Designing a minibinder against an SMI1/KNR4 family protein

The site on this target, an SMI1/KNR4 family protein from Streptomycetaceae, poses a problem of mixed chemistry. Tryptophan and methionine side chains offer a nonpolar surface to cover, but around them lie carboxylates and loops with exposed backbone groups. A binder that displaces water from these polar groups has to supply them with new partners.

Target sequence: MAASAITGVGPGAEPSTALPRVLIGGDGMMGIMKSLAVAGLRIVEGWTAPDGLLPPTVTSQAPSVPSEDGRVEAMLDFLDPQLHEKANADWYRLSVEGGLFSGTDCRFLIALHPGQDRLARWHCVELQSEWDIMGKGADGLLGSAPYRPEFSMLSLDGNVLCFATTWEHAISTSVLKAPHRSQVLREWAEDLTDGTMDDMGDPDEAPLSLAARRWLDRL

Starting binder, 87 residues: MILRIKFPSRKKAWKIQRKLQKLFIENGYATNGEPGKLEASLKSLVDEKGEYILQVSIYDEKGELIPLDSQEKKIKEILEKIKEVVK

Modelled complex:
């Protein structure tokens, strides 16, 4: 059954998916590295995802996770005259307090699309001494529109999810510990195990259905 | 402009989202925050009533939402193409 209605949106915040959008072209790794460098992120070569890691596609439902499930959120109105400075401060504070990375190891994962029509993959990155995630980052790969943050980040051990999304009037930055316990994310992962989305995956990686099953089976 | 499209399932909304992303890219929209281009943002979500929504947001080159009643030819053209994809 096709969609039956298109409507304008009234005021208010709505849950949404958090994944960055598809990157342009087969030369995209160079563009990815440059865009990440502008944000203060360096790709860490040689990292590979361990079996059973949270698949990036599952995080698309993270903005739907309710606050009572342990999501810690910072919300900033677009009218705030210090929007980008405060958004960066919120991202850093939530990341450190939540454990996205540590003072001795400033590496974490970020969900990026390897190409057009492909599902997102984790890339390991290292935070540099100068960074601008919510400003210059969100003007590029970390945004759905100029200065509209939209991303998922995961700790190396998979236990801390940091994500940002943009609503009509505000930027939301959140951290969620122990995403494997989230009913919202587990229900979505269960939906993904039937293989009907596998054709959107990277042929060089495990099918999404298998990755989702492996994550669900790890406690 | 913000369009909200209802679907019978999460997977249906997500699959259409991917088709629309390709449509926007083919029609010259940025989908990765590229400055100086019209931009599309696509979100699959579940609302408070449990309904599966695909939200499509279209922004101008300055990052402002395009009015719902826009008369620009390029906007009218993409809206017609969106209707075909979700049909």
């Amino acid at each position: 059954m096709a969609a039956s209605a298109i409507t304008g949106v009234g005021p208010g915040a709505e849950p949404s998916t958090a994944l960055p959008r598809v990157l342009i072209g087969g030369d995209g790794m160079m563009g990815i590295m440059k865009s990440l460098a502008v944000a203060g992120l360096r790709i860490v070569e040689g990292w590979t995802a361990p079996d059973g890691l949270l698949p990036p596609t599952v995080t698309s439902q993270a903005p739907s996770v309710p606050s009572e499930d342990g999501r810690v959120e910072a919300m900033l109105d677009f009218l705030d005259p210090q929007l980008h400075e405060k958004a960066n401060a919120d991202w850093y504070r939530l990341s450190v307090e939540g454990g996205l990375f540590s003072g001795t190891d400033c590496r974490f994962l970020i969900a990026l699309h390897p190409g057009q029509d492909r599902l997102a993959r984790w890339h390991c990155v290292e935070l540099q001494s100068e960074w601008d995630i919510m400003g210059k980052g969100a003007d590029g790969l970390l945004g759905s529109a100029p200065y509209r943050p939209e991303f998922s980040m995961l700790s190396l051990d998979g236990n801390v999810l940091c994500f940002a999304t943009t609503w009509e009037h505000a930027i939301s930055t959140s951290v969620l510990k122990a995403p494997h316990r989230s009913q919202v994310l587990r229900e979505w992962a269960e939906d993904l195990t039937d293989g009907t989305m596998d054709d959107m995956g990277d042929p060089d990686e495990a099918p999404l259905s298998l990755a989702a099953r492996r994550w669900l089976d790890r406690l | 402009m913000i369009l909200r499209i209802k679907f019978p399932s999460r997977k249906k909304a997500w699959k259409i989202q991917r088709k629309l992303q390709k449509l926007f890219i083919e029609n010259g929209y940025a989908t990765n925050g590229e400055p100086g281009k019209l931009e599309a943002s696509l979100k699959s979500l579940v609302d408070e009533k449990g309904e599966y929504i695909l939200q499509v947001s279209i922004y101008d080159e300055k990052g402002e939402l395009i009015p719902l009643d826009s008369q620009e030819k390029k906007i009218k053209e993409i809206l017609e193409k969106i209707k075909e994809v979700v049909k």

All structures and outcomes here are computed, with effects on binding predicted from modelled interfaces rather than measured.

In the starting model, the binder's first helix lays Trp14 against target Thr57, Ser60, Trp188 and Met197, while Lys11 of the same helix pairs with target Asp194. On the binder's second strand, Lys43 forms a salt bridge with target Glu150 and hydrogen bonds with target Thr165 and the backbone of Thr166. Each design makes one substitution in the best design so far, initially the starting binder, and is compared with it.

1. Ser44→Leu, in the second strand, is predicted to be deleterious. The serine makes a backbone hydrogen bond with target Gln61, whereas the leucine variant cannot be placed reliably on the target. Leucine has the same backbone groups, so its larger side chain may be obstructing the strand's close approach. Serine is retained.

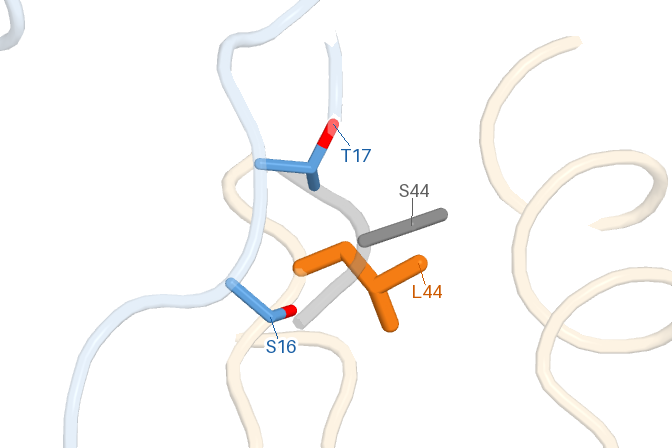
Binder Ser44→Leu with target Ser16 and Thr17, showing the old side chain in gray, the new one in orange and target residues in blue. The close-ups each come from a single predicted structure, whose polar contacts are dashed; the description keeps to bonds found in a majority of the models.

2. Lys15→Ser, in the first helix, is predicted to be neutral. The lysine only grazes target Thr196 and Met197; serine makes no lasting contact, and the binder shifts. Such marginal contacts apparently contribute little in this setting. The substitution is not carried forward.

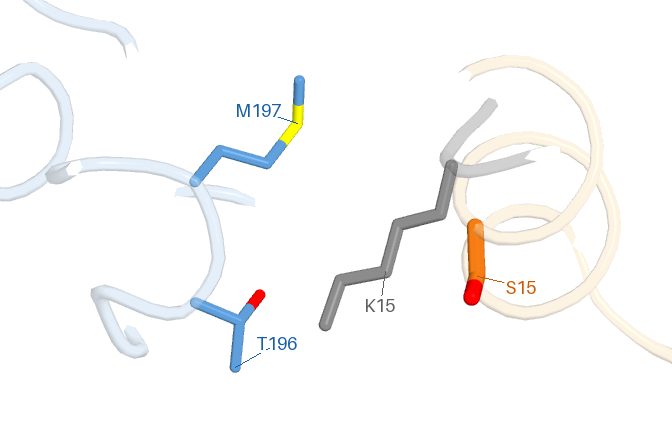
Binder Lys15→Ser with target Thr196 and Met197.

3. With Lys11→Ser, one helical turn away, predicted affinity is lower. Lysine forms a salt bridge with target Asp194, hydrogen-bonds to Thr196 and rests against Met197, using both its charged tip and its hydrocarbon stem. The serine variant has no well-defined binding arrangement, probably because a short, uncharged side chain can replace neither feature. Lysine stays.

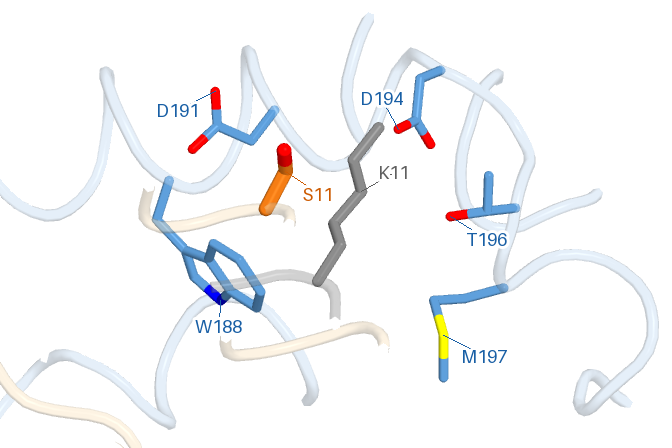
Binder Lys11→Ser with target Trp188, Asp191, Asp194, Thr196 and Met197.

4. Arg18→Val, further along the first helix, leaves predicted affinity about the same. Valine preserves the arginine's contact with target Met200, suggesting that nonpolar atoms are enough for this packing. Elsewhere, binder Arg4 gains a salt bridge with target Glu168, but no net advantage appears, and arginine is kept.

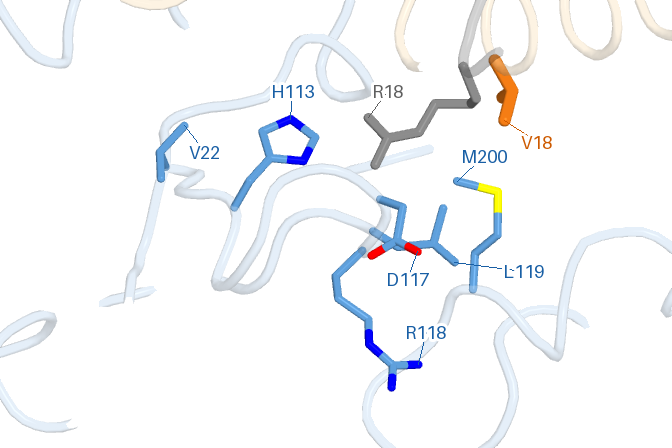
Binder Arg18→Val with target residues including Asp117, Leu119 and Met200.

5. Leu45→Ile, in the second strand, is neither favored nor disfavored by the calculation. Leucine brushes target Glu14 and Gln61, and isoleucine meets target Gln61 and Ser64 just as lightly. Moving the branch point seems to matter little in a side chain so loosely engaged. The starting binder remains the best design so far.

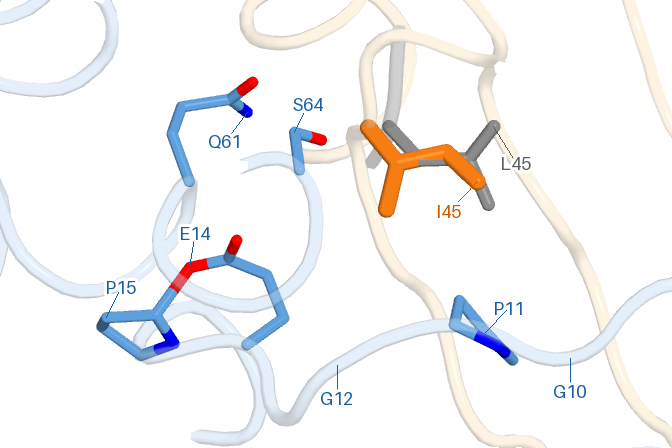
Binder Leu45→Ile with target residues including Glu14, Gln61 and Ser64.

6. For Ser41→Tyr, also in the second strand, the predicted effect is negative. Serine makes a glancing contact with target Ser144, while with tyrosine the model finds no dependable placement for the binder. A large, rigid ring may be difficult to accommodate beside this target loop. The substitution is dropped.

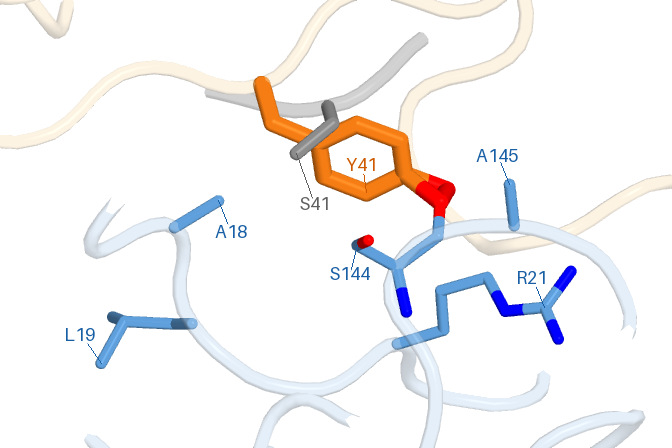
Binder Ser41→Tyr with target Ala18, Leu19, Arg21, Ser144 and Ala145.

7. Ser44→Tyr is disfavored by the calculation. The complex in which serine makes its backbone hydrogen bond with target Gln61 gives way to one too uncertain to interpret. Tyrosine keeps a hydroxyl but shares leucine's drawback of bulk, which points to limited room at this strand position. Serine again stays.

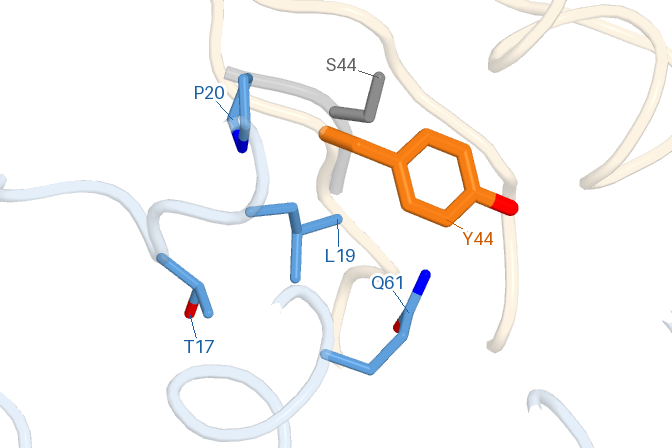
Binder Ser44→Tyr with target Thr17, Leu19, Pro20 and Gln61.

8. Arg18→Leu is predicted to be neutral. Like arginine and valine, leucine lies against target Met200. The binder moves, and its Lys22 comes into contact with target Asp117. The similar results for all three side chains suggest that this helix position does not require a positive charge. The substitution is not adopted.

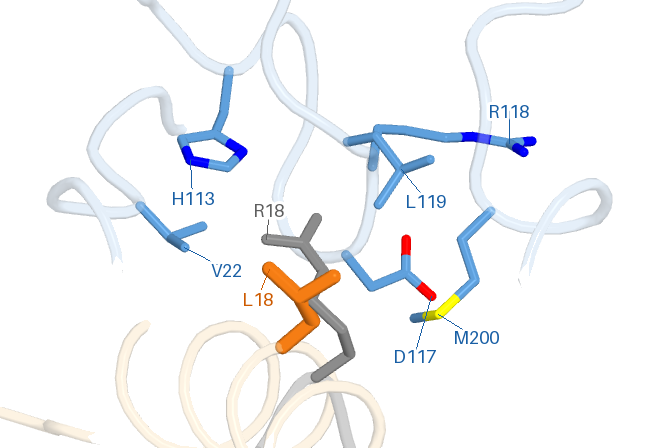
Binder Arg18→Leu with target residues including Asp117, Leu119 and Met200.

9. Ser41→Gln makes no appreciable difference to predicted affinity. The serine's faint contact with target Ser144 becomes a hydrogen bond, and the binder shifts. That bond may only repay the cost of desolvating and ordering a flexible amide. The position seems to accept a longer side chain more readily than the tyrosine ring, but serine is retained.

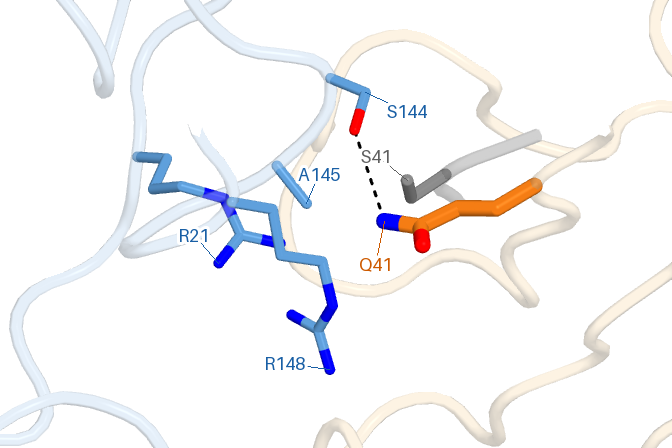
Binder Ser41→Gln with target Arg21, Ser144, Ala145 and Arg148.

10. For Trp14→Tyr, in the first helix, the predicted effect is neutral. Tyrosine keeps the contacts with target Thr57, Trp188 and Met197 and exchanges target Ser60 for Leu19. Binder Arg18 also reaches target Leu19, and binder Val86 meets target Ala3. Either aromatic side chain appears able to cover this largely nonpolar patch. Tryptophan remains.

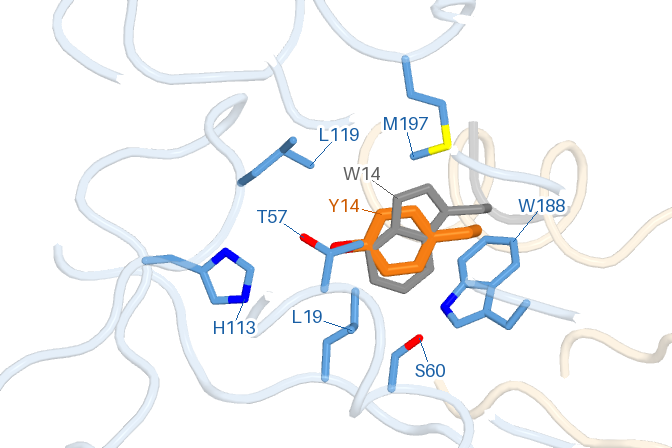
Binder Trp14→Tyr with target residues including Leu19, Thr57, Ser60, Trp188 and Met197.

11. Ala40→Asp, in the second strand, leaves predicted affinity essentially unchanged. Neither residue makes a persistent contact with the target, so the added carboxylate presumably has little there to attract or repel. The starting binder is still the best design so far.

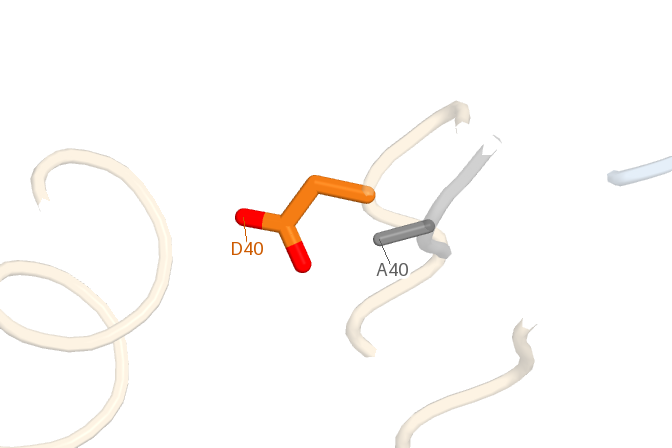
Binder Ala40→Asp, with the earlier binder superposed on the new pose and no target residue near enough to draw.

12. Thr31→Ser, in the loop between the first helix and the second strand, is predicted to be beneficial. Neither residue holds a steady contact with the target, although the binder settles into a different position. The contacts do not explain the gain; removing threonine's methyl group may alter the conformations open to the loop. This becomes the best design so far.

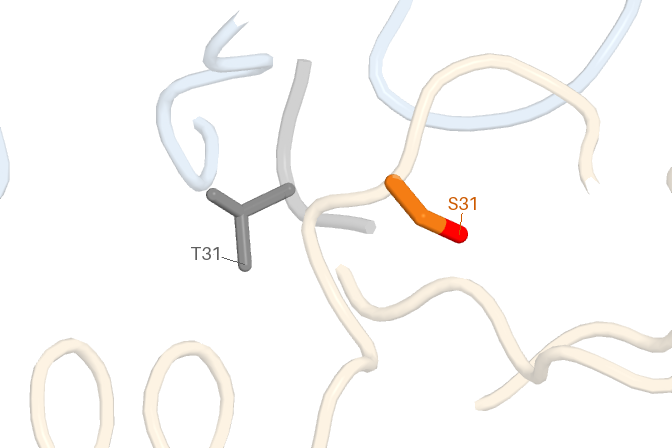
Binder Thr31→Ser, with the earlier binder superposed on the new pose and no target residue within drawing range.

13. With Pro35→Lys, in the same loop, predicted affinity is higher. The binder shifts again, but neither proline nor lysine consistently engages the target, so the cause is uncertain. Replacing proline frees the backbone, and lysine adds positive charge to a binder facing an acidic site. Either could contribute. Lys35 is carried forward with Ser31.

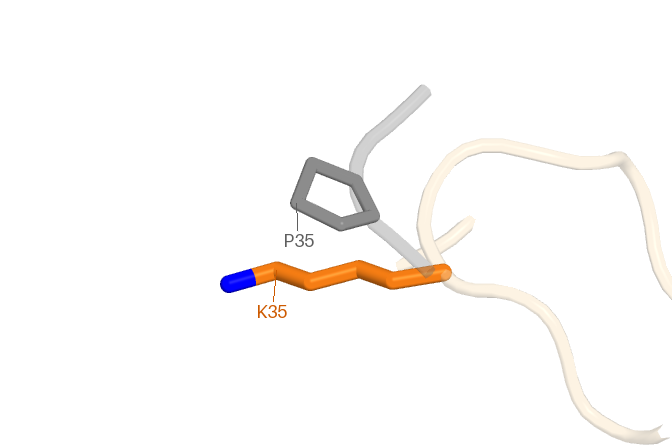
Binder Pro35→Lys, with no target residue close enough to be shown.

14. Ser44→Asn is predicted to be deleterious. The backbone hydrogen bond with target Gln61 survives, but the binder moves and its first helix loses contacts: binder Trp14 parts from target Thr57, and binder Lys15 from target Met197. Aliphatic, aromatic and small polar replacements have now all been disfavored here, and each is larger than serine, making size the likeliest common cause. The design with Ser31 and Lys35 stands.

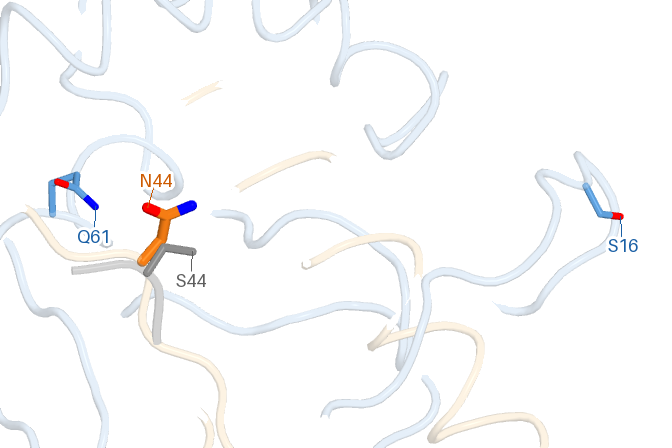
Binder Ser44→Asn with target Ser16 and Gln61.

15. Glu34→His, in the loop after the first helix, is favored by the calculation. Glutamate has no stable partner on the target. Histidine hydrogen-bonds to target Asp27 and the backbone of target His113, and fits against target Asp27, Gly115 and Gln116. As the binder repositions, its Asn32 gains contact with target His113 and a hydrogen bond to the backbone of target Gln116. A carboxylate would tend to be repelled by the aspartate, whereas an imidazole can donate a hydrogen bond and offers a flat face for packing, which plausibly accounts for the gain. His34 joins Ser31 and Lys35.

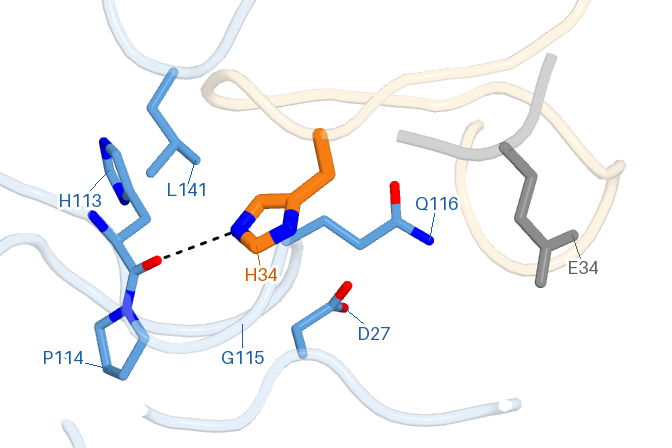
Binder Glu34→His with target residues including Asp27, His113, Gly115 and Gln116, the earlier binder superposed on the new pose.

16. For Gly33→Asn, in the same loop, the predicted effect is negative. Glycine lightly touches target Gly140, Leu141 and Gly143, while asparagine holds no steady contact. The binder shifts, and its Asn32 loses both the packing with target His113 and the hydrogen bond to the backbone of target Gln116. Glycine probably permits a close approach or a backbone shape that keeps its neighbor in place, and it is retained.

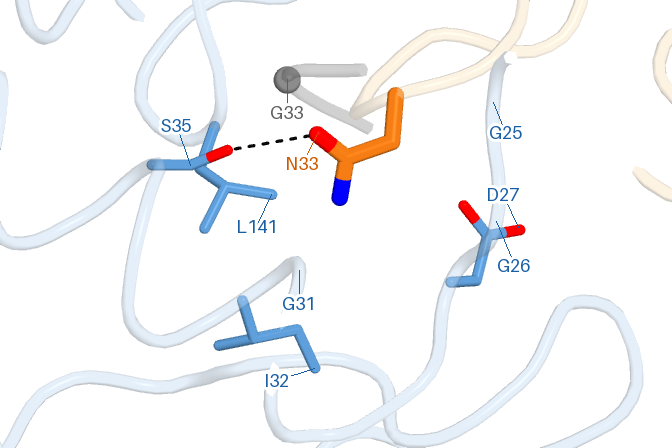
Binder Gly33→Asn with target residues including Gly26, Asp27 and Leu141, the earlier binder superposed on the new pose.

The best design overall is design 15, which combines Thr31→Ser, Pro35→Lys and Glu34→His. The calculation favors it over the starting binder by a large margin, and its interface is modelled with confidence.

Final sequence: MILRIKFPSRKKAWKIQRKLQKLFIENGYASNGHKGKLEASLKSLVDEKGEYILQVSIYDEKGELIPLDSQEKKIKEILEKIKEVVK

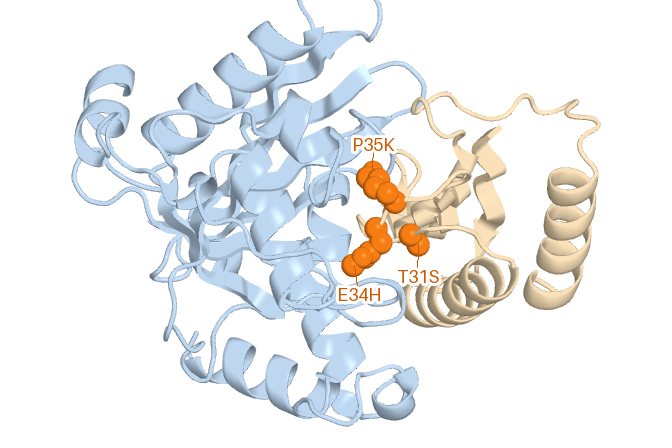
The whole final complex, with the target pale blue, the binder pale orange and the substituted binder side chains Ser31, His34 and Lys35 as orange spheres.

The predictions favor a binder that meets this target with a helix, a strand and the loop between them. On the helix, they favor an aromatic residue at position 14, tryptophan or tyrosine, over target Trp188 and Met197, and a long cationic side chain at position 11 for target Asp194. Position 18 covers target Met200 with arginine, valine or leucine. Further salt bridges in the final model join binder Arg10 to target Glu187, binder Lys43 to target Glu150 and binder Glu64 to target Arg148, although no substitution tests them. On the strand, the small Ser44 is preferred beside target Gln61.

In the loop, where all the predicted gains arise, the preferred residues are serine at 31, glycine at 33, histidine at 34 facing target Asp27, and lysine at 35. In the final model, binder Ser31 makes a backbone hydrogen bond with target Gln116, and binder Lys35 bonds to the backbone of target Asp139. Neither contact is steady when its substitution is first made, so these bonds need not explain the earlier gains. The changes to avoid, on these predictions, are enlarging binder Ser44 or Gly33, placing a bulky ring at position 41, and giving up the reach and charge of Lys11.